Side-chain changes in a minibinder against a SnoaL-like protein

The target is a SnoaL-like domain-containing protein from Cercospora.

Target sequence: MTNPIDEITQRWERDVQEIKTAVDRMIDAMNKDTFTLDNPQVYETHDIKAFQATHPFWSSQKVFTFDGYIEGYHSYRGHYTEYFIRITENIVNYVDDTHADCHINYEAHNAPPGLIRPGVCVLTFHKKDGKWLCTSLATLNGMEPDDRCSKGAFCL

Starting binder sequence: SEEMAIILGLTPEFQDAERDLDLDDPAKLARYQRAERRRFRAASQFIREHGPRRFLEEVDAALR

A model of the two together, with the target as the first chain:
């Protein structure tokens, strides 16, 4: 299996798998309430300095840094302590050797308790120093059904 | 476009369901959940058809 087409395909498959694994690690950290900067599942999968999160559907046009995003996560998880994300579909759109976008469909569970809500998220990945790192996240999310939760930097 | 209006939650159906949402009323909750599922199904279909880059561009354009 040494022809050029097979080599290109195998490289793409490795890149796609690395990106999907990075997404799974991020979500696993969120589901285990270990989404912190000292967790390898987090700092090995994100470009912390370049990261931008947006939540265009919360009537906010604010762009959040990674620190703001993590702070928002912990506020959100503090309010919905059984919050759980299940990925239902993950499609990697390979743009070039250093840029890919990841489209995920997911279910947000227990925010509020007992409810399952659909969600769509687009993550952007760039390859830096041989590693695929998430540089941005844009979440399509609806109105928070329980408006008592602070609308911070976190959606997903 | 009509697709983007659905995706962005700008249809009368979604806005009515959102305004009337009551977590303690099963019928109102079910109505909201149906409208929410339709919205996210449309978003997912848009991304599959046009790609995530075009989706992000259209969302940005519509929200300005």
């Amino acid at each position: 299996m040494t022809n050029p087409i097979d080599e290109i395909t195998q490289r793409w498959e490795r890149d796609v798998q690395e990106i999907k694994t990075a997404v799974d690690r991020m979500i696993d950290a969120m589901n285990k309430d270990t989404f912190t900067l000292d967790n390898p599942q987090v700092y090995e999968t994100h470009d912390i300095k370049a990261f931008q999160a947006t939540h265009p559907f919360w009537s906010s046009q604010k762009v959040f840094t990674f620190d703001g995003y993590i702070e928002g996560y912990h506020s959100y998880r503090g309010h919905y302590t059984e919050y759980f994300i299940r990925i239902t579909e993950n499609i990697v759109n390979y743009v070039d050797d250093t840029h890919a976008d990841c489209h995920i469909n997911y279910e947000a569970h227990n925010a509020p308790p007992g409810l399952i809500r659909p969600g769509v998220c687009v993550l952007t990945f760039h390859k830096k120093d041989g590693k695929w790192l998430c540089t941005s996240l844009a979440t399509l999310n609806g109105m928070e059904p329980d408006d008592r939760c602070s609308k911070g930097a976190f959606c997903l | 476009s009509e697709e983007m209006a659905i995706i962005l939650g700008l249809t009368p159906e979604f806005q009515d369901a959102e305004r009337d949402l009551d977590l303690d009323d099963p019928a109102k909750l079910a109505r909201y959940q149906r409208a929410e599922r339709r919205r996210f199904r449309a978003a997912s279909q848009f991304i599959r058809e046009h790609g995530p880059r075009r989706f992000l561009e259209e969302v940005d354009a519509a929200l300005r």

All structures and binding outcomes here are computed predictions, with no measurement behind them.

Trial 1. T11H/S44N leaves predicted affinity about level, so the starting design remains the incumbent. In binder helix 3, S44 hydrogen-bonds to target N105, while the longer asparagine reaches target H103 as well. Binder loop position 11 makes no steady contact in either form. The added hydrogen bond brings no net gain in this pairing.

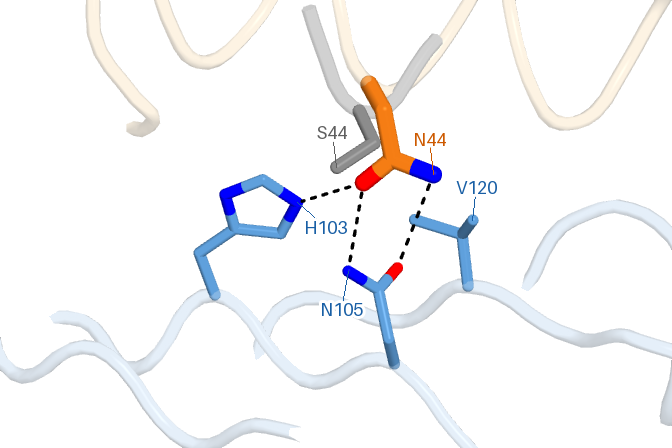
S44N beside target H103 and N105, with the old side chain gray, the new one orange and target residues blue. Only one of the repeated predictions is pictured each time, with dashes for its possible hydrogen bonds; the description keeps to bonds found in a majority of the models.

Trial 2. E18F/S44N comes out ahead in the prediction, and both changes enter the incumbent. In binder helix 2, a glutamate with no steady partner gives way to a ring lying against target M143, E144 and P145. Binder N44 again bonds to target H103 and N105. Since those bonds bring no gain in trial 1, the new nonpolar packing is the likelier cause.

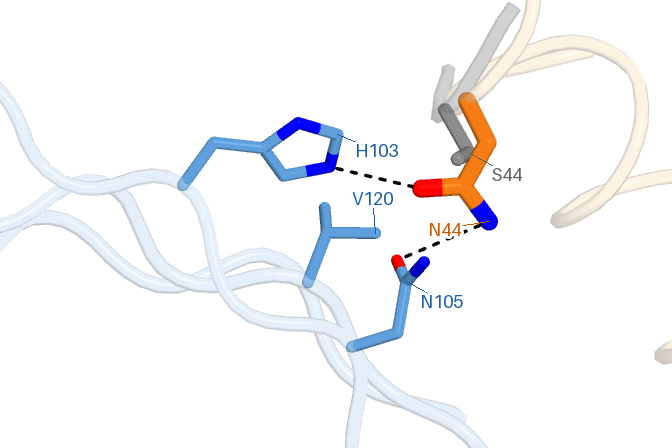
S44N with target H103, N105 and V120.

Trial 3. L8F/R48S/L63M is predicted to bind about as well as the incumbent and is set aside. The binder shifts: its F8 adds target L140 to the F57 contact, and its residue 63 moves from target P56 and F57 to K62 and V63. Serine cannot keep binder R48's salt bridge to target E89, which hints that the bridge is dispensable.

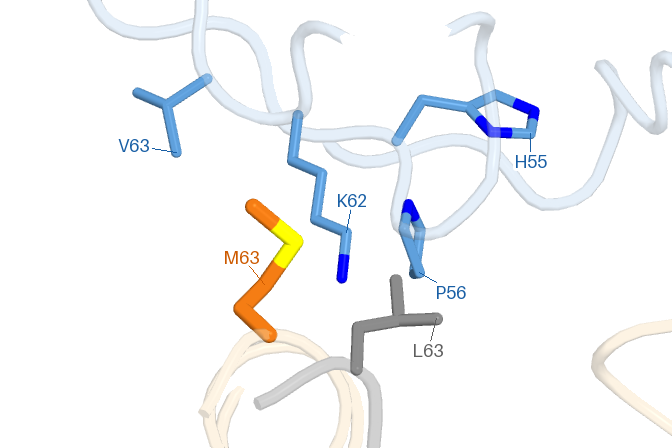
L63M near target P56, K62 and V63, with the old binder laid onto the new pose.

Trial 4. With E36Q/A43L, predicted affinity falls steeply. In binder helix 3, neutral Q36 retains target P118 but loses G142 and the hydrogen bond to the M143 backbone. Binder L43 reaches target F57 and V120, where alanine has no steady contact. Either the missing carboxylate or the added bulk could be responsible.

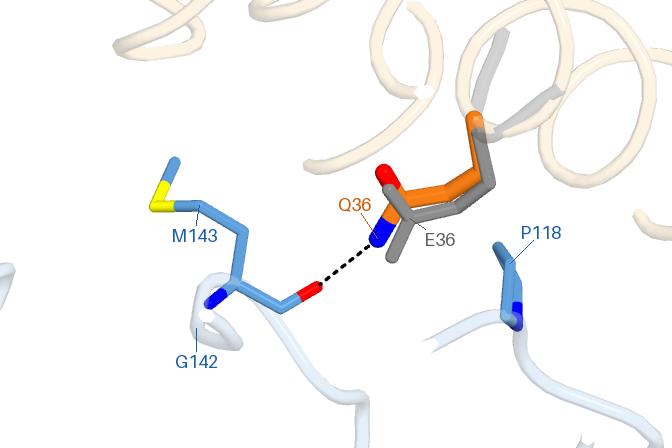
E36Q beside target P118, G142 and M143.

Trial 5. F40M/P52R is a far poorer predicted binder. Binder F40 spans two target segments, P118 to V120 and L140 to G142; flexible methionine keeps all of this but G142. In binder helix 4, R52 trades target N93 for hydrogen bonds to T124 and S136, while neighboring R53 loses its salt bridge to target D101. The new bonds apparently cannot replace the fit of the original rings.

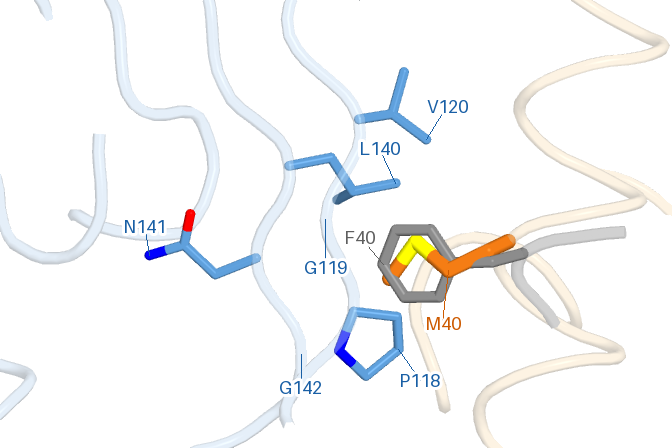
F40M between target P118 to V120 and L140 to G142.

Trial 6. R48Q/L56A makes little difference to predicted affinity, and the incumbent stays. Binder position 48 again gives up target E89 without a net penalty. In binder helix 4, the smaller A56 loses target A138 but still meets V122, suggesting that a full leucine is not essential there.

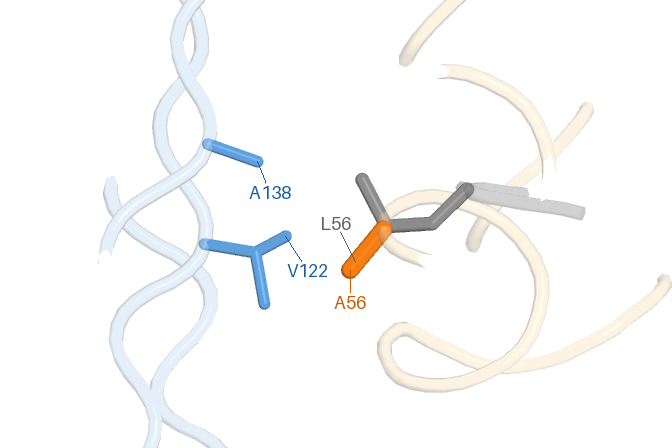
L56A with target V122 and A138.

Trial 7. L29I/F40I is predicted to bind much more weakly. Binder residue 29 only grazes target L115 in either form. Binder I40 holds target P118 to V120 but releases L140 to G142, so a short, branched side chain seems unable to bridge the two segments.

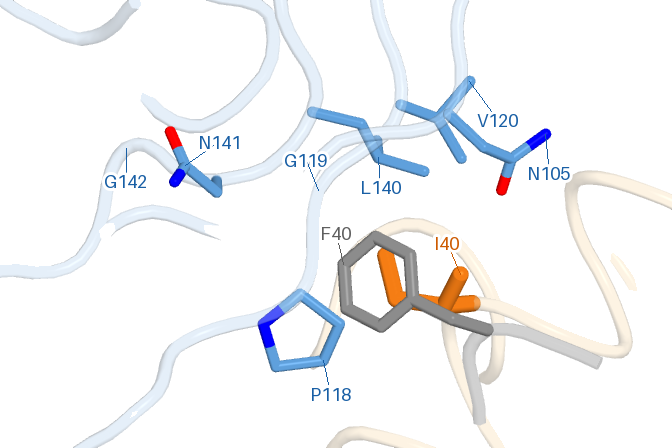
F40I with target P118 to V120 and L140 to G142.

Trial 8. F40H/N44L comes out behind in the prediction. Binder H40 hydrogen-bonds to target N105 and the G119 backbone but no longer covers V120 or L140 to G142. Binder L44 replaces its bonds to target H103 and N105 with packing against N105 and V120. Both changes plausibly mismatch their surroundings, placing a polar ring on a largely nonpolar patch and a hydrocarbon beside polar groups.

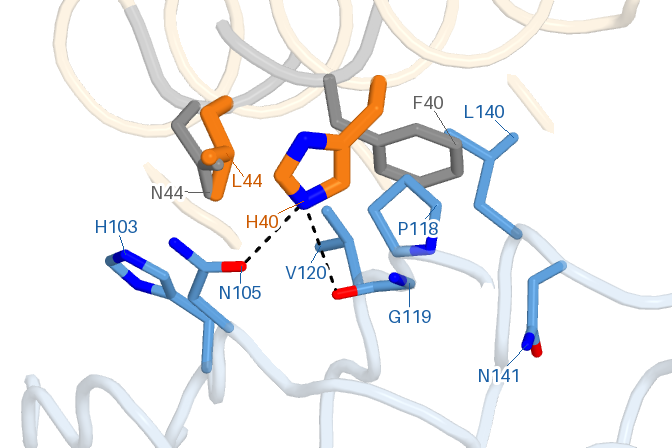
F40H/N44L among target H103, N105, G119 and V120.

Trial 9. Predicted affinity drops sharply with F18D/E36V. Small, charged D18 on the binder only brushes target M143 and P145, where phenylalanine packs. Binder V36 keeps target P118 but loses G142, and its side chain cannot bond to the M143 backbone. Both changes loosen the hold on one target loop, which may explain the size of the fall.

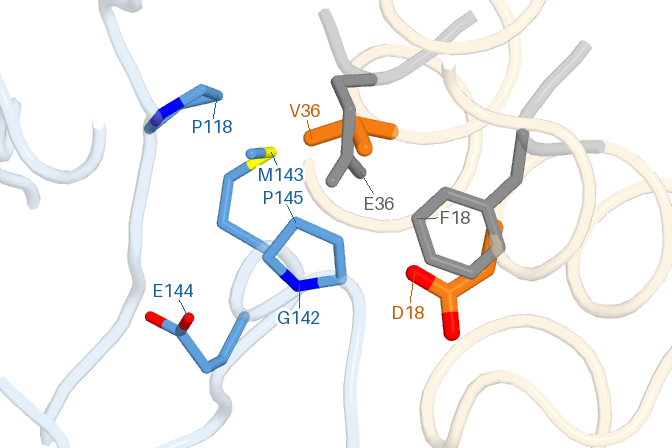
F18D/E36V around target P118 and G142 to P145.

Trial 10. L8F/T11H/Q15R is a better predicted binder and becomes the incumbent. In binder helix 1, residue 8 moves from target F57 to L140, a suitable nonpolar partner for a ring. Binder positions 11 and 15 have no steady contact before or after. Elsewhere, binder Y32 and F55 gain packing against target M143 and V122 respectively, while binder F18 loses target E144 and P145. L8F and T11H each appear in an earlier level result, and the contacts single out no cause.

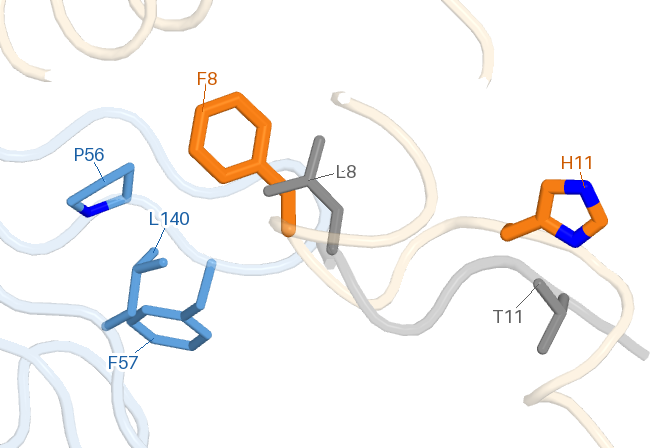
L8F/T11H with target P56, F57 and L140.

Trial 11. F40Y/A43S/R64E lowers predicted affinity. Binder Y40 gains a hydrogen bond to target N105 but leaves L140 to G142. Binder position 43 remains marginal, and position 64 has no steady partner. As with histidine, a polar bond at position 40 seems a poor exchange for broad packing.

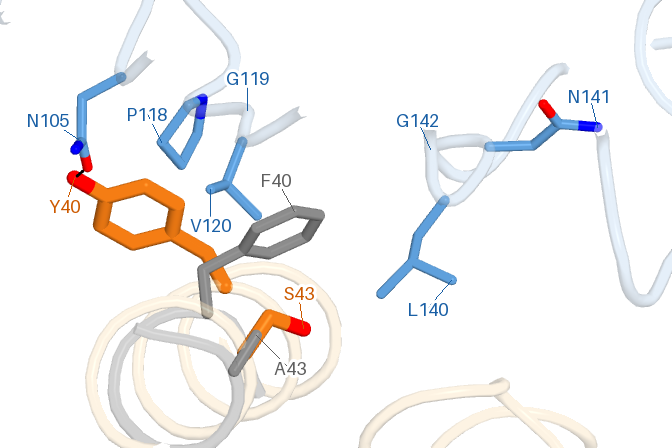
F40Y/A43S near target N105, V120 and L140.

Trial 12. R39F/R53F comes out far behind in the prediction. Binder F39 rests against target F57 and G142 but forfeits arginine's hydrogen bond to the N141 backbone. Binder F53 still touches target H99 but no longer bonds to it. At one or both sites, a hydrogen-bond donor appears more useful than an aromatic surface.

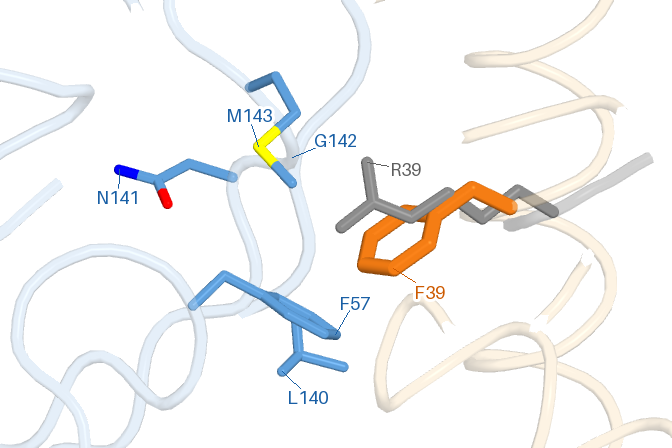
R39F beside target F57, N141 and G142.

Trial 13. L23V/Y32E/E36Y gives a much poorer predicted binder. Binder loop residue 23 loses target L115, and binder E32 abandons tyrosine's packing against target L115 and M143 along with its bond to the M143 backbone. Binder Y36 finds new backbone bonds at target P118 and L140, but these apparently do not offset the losses.

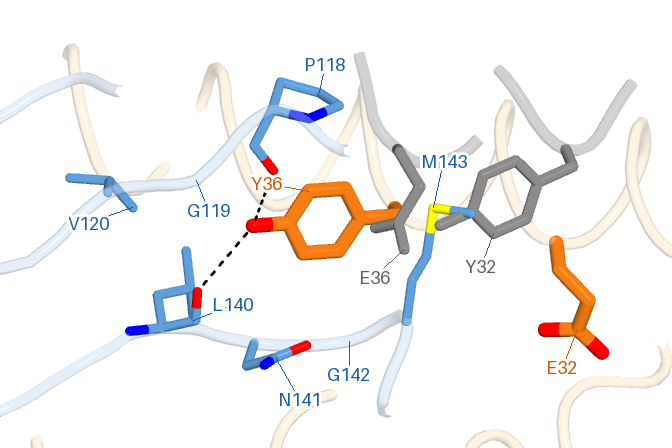
Y32E/E36Y with target P118, L140, G142 and M143.

Trial 14. For N44K/P52L, predicted affinity is far lower. In the incumbent, binder N44 bonds to target H103 and N105, and binder P52 sits against target N93, D101 and V122. The variant cannot be placed reliably on the target, so there are no new contacts from which to explain the result.

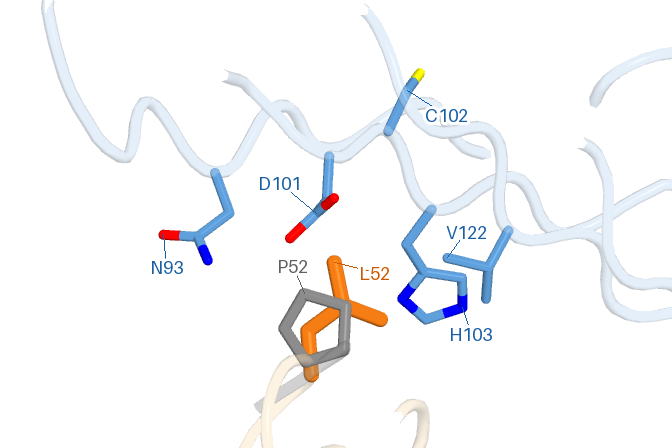
P52L with target N93, D101 and V122.

Trial 15. I47L/L63N is predicted to bind more weakly. Binder position 47 meets target H103 with either isomer. Near the end of binder helix 4, polar N63 leaves target T54 and P56 for K62. Methionine also leaves P56 in trial 3 without net cost, so polarity at 63 or altered shape at 47 may matter more than that departure.

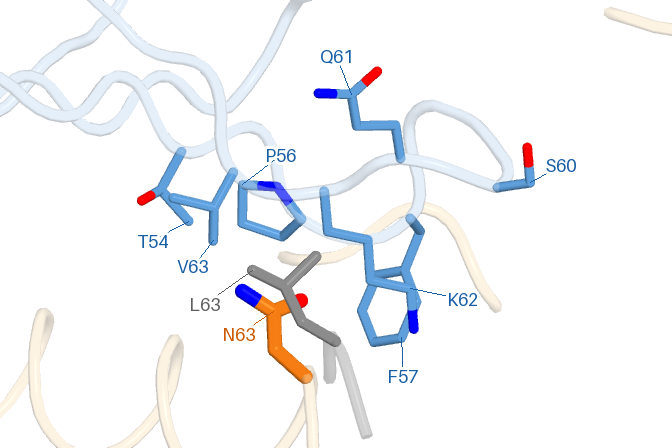
L63N near target T54, P56 and K62.

Trial 16. Predicted affinity falls with Y32F/F40L. Lacking the hydroxyl, binder F32 loses the bond to the target M143 backbone and moves from L115 and M143 to R117. Binder L40 reaches target L140 but not N141 or G142. Even conservative changes seem to erode the fit along this target segment.

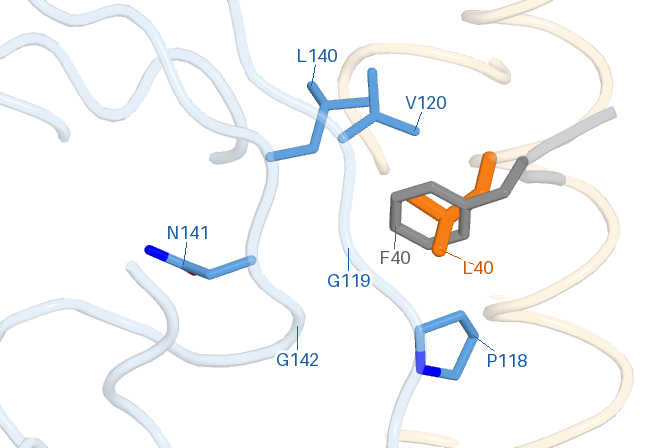
F40L between target P118 to V120 and L140 to G142.

Trial 17. Y32V/R39V ends up far behind in the prediction. Binder V32 has no steady contact, and binder V39 merely skims target L140. The bonds to the target backbone at M143 and N141 vanish, as does binder E36's bond to M143. Valine presumably lacks both the reach and the polar groups these sites use.

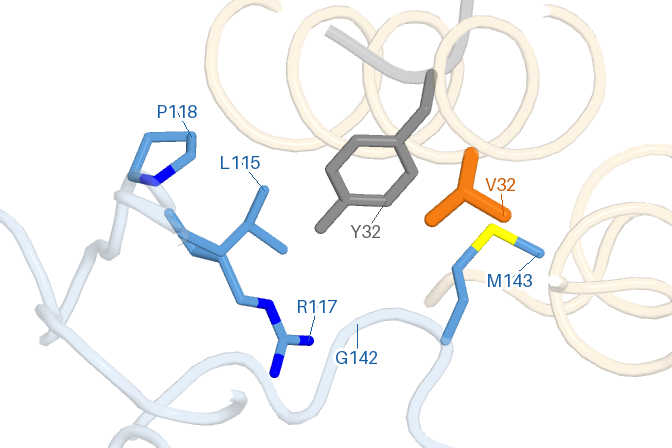
Y32V with target L115, R117 and M143.

Trial 18. L10F/A43F/I47A is predicted to bind far more weakly. Binder F10 gains target F57 and binder F43 presses against target V120 and L140, while binder A47 nearly loses target H103. Lost packing at 47 could be the cause, as could crowding at 43, where leucine also accompanies a steep fall in trial 4.

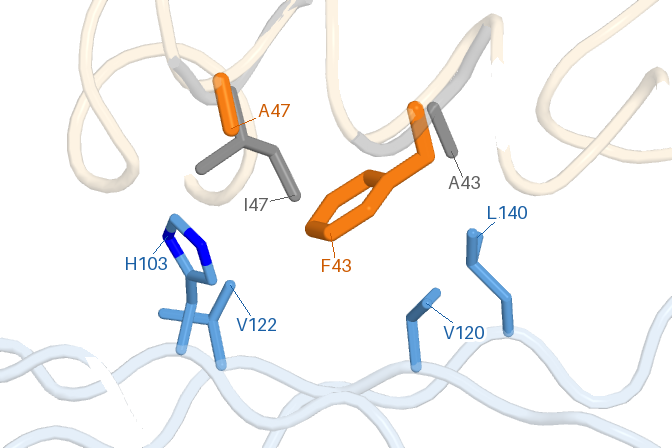
A43F/I47A among target H103, V120 and L140.

The best design is the incumbent from trial 10, which carries L8F/T11H/Q15R/E18F/S44N. It is a far better predicted binder than the start, and its interface is modelled with confidence.

Final binder sequence: SEEMAIIFGLHPEFRDAFRDLDLDDPAKLARYQRAERRRFRAANQFIREHGPRRFLEEVDAALR

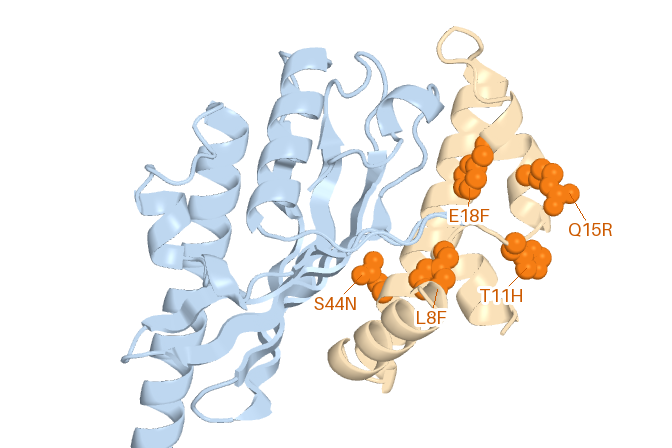
The final complex, with the target pale blue, the binder pale orange and side chains that differ from the start as orange spheres.

The predictions favor a binder whose helix 3 combines broad packing with hydrogen bonds to the target backbone, although no change is tested alone and each preference is an inference. At the center, binder position 40 favors phenylalanine, spanning target P118 to V120 and L140 to G142; every design with methionine, isoleucine, histidine, tyrosine or leucine there covers less of this patch and falls behind. Around it, the favored binder side chains are long and polar-tipped: Y32 and E36 for the backbone of target M143, and R39 for that of target N141. Binder N44 supplies an amide for target H103 and N105.

Farther out, the better predicted binders set aromatic F8 and F18 against target L140 and M143. They keep binder I47 against target H103, compact P52 against target N93, D101 and V122, R53 bonded to target H99, and a nonpolar residue at binder position 63. Binder positions 48 and 56 look tolerant. The predictions disfavor bulk at binder position 43, removal of the groups that bond to the target backbone, and new hydrogen bonds gained at the expense of the central ring's packing.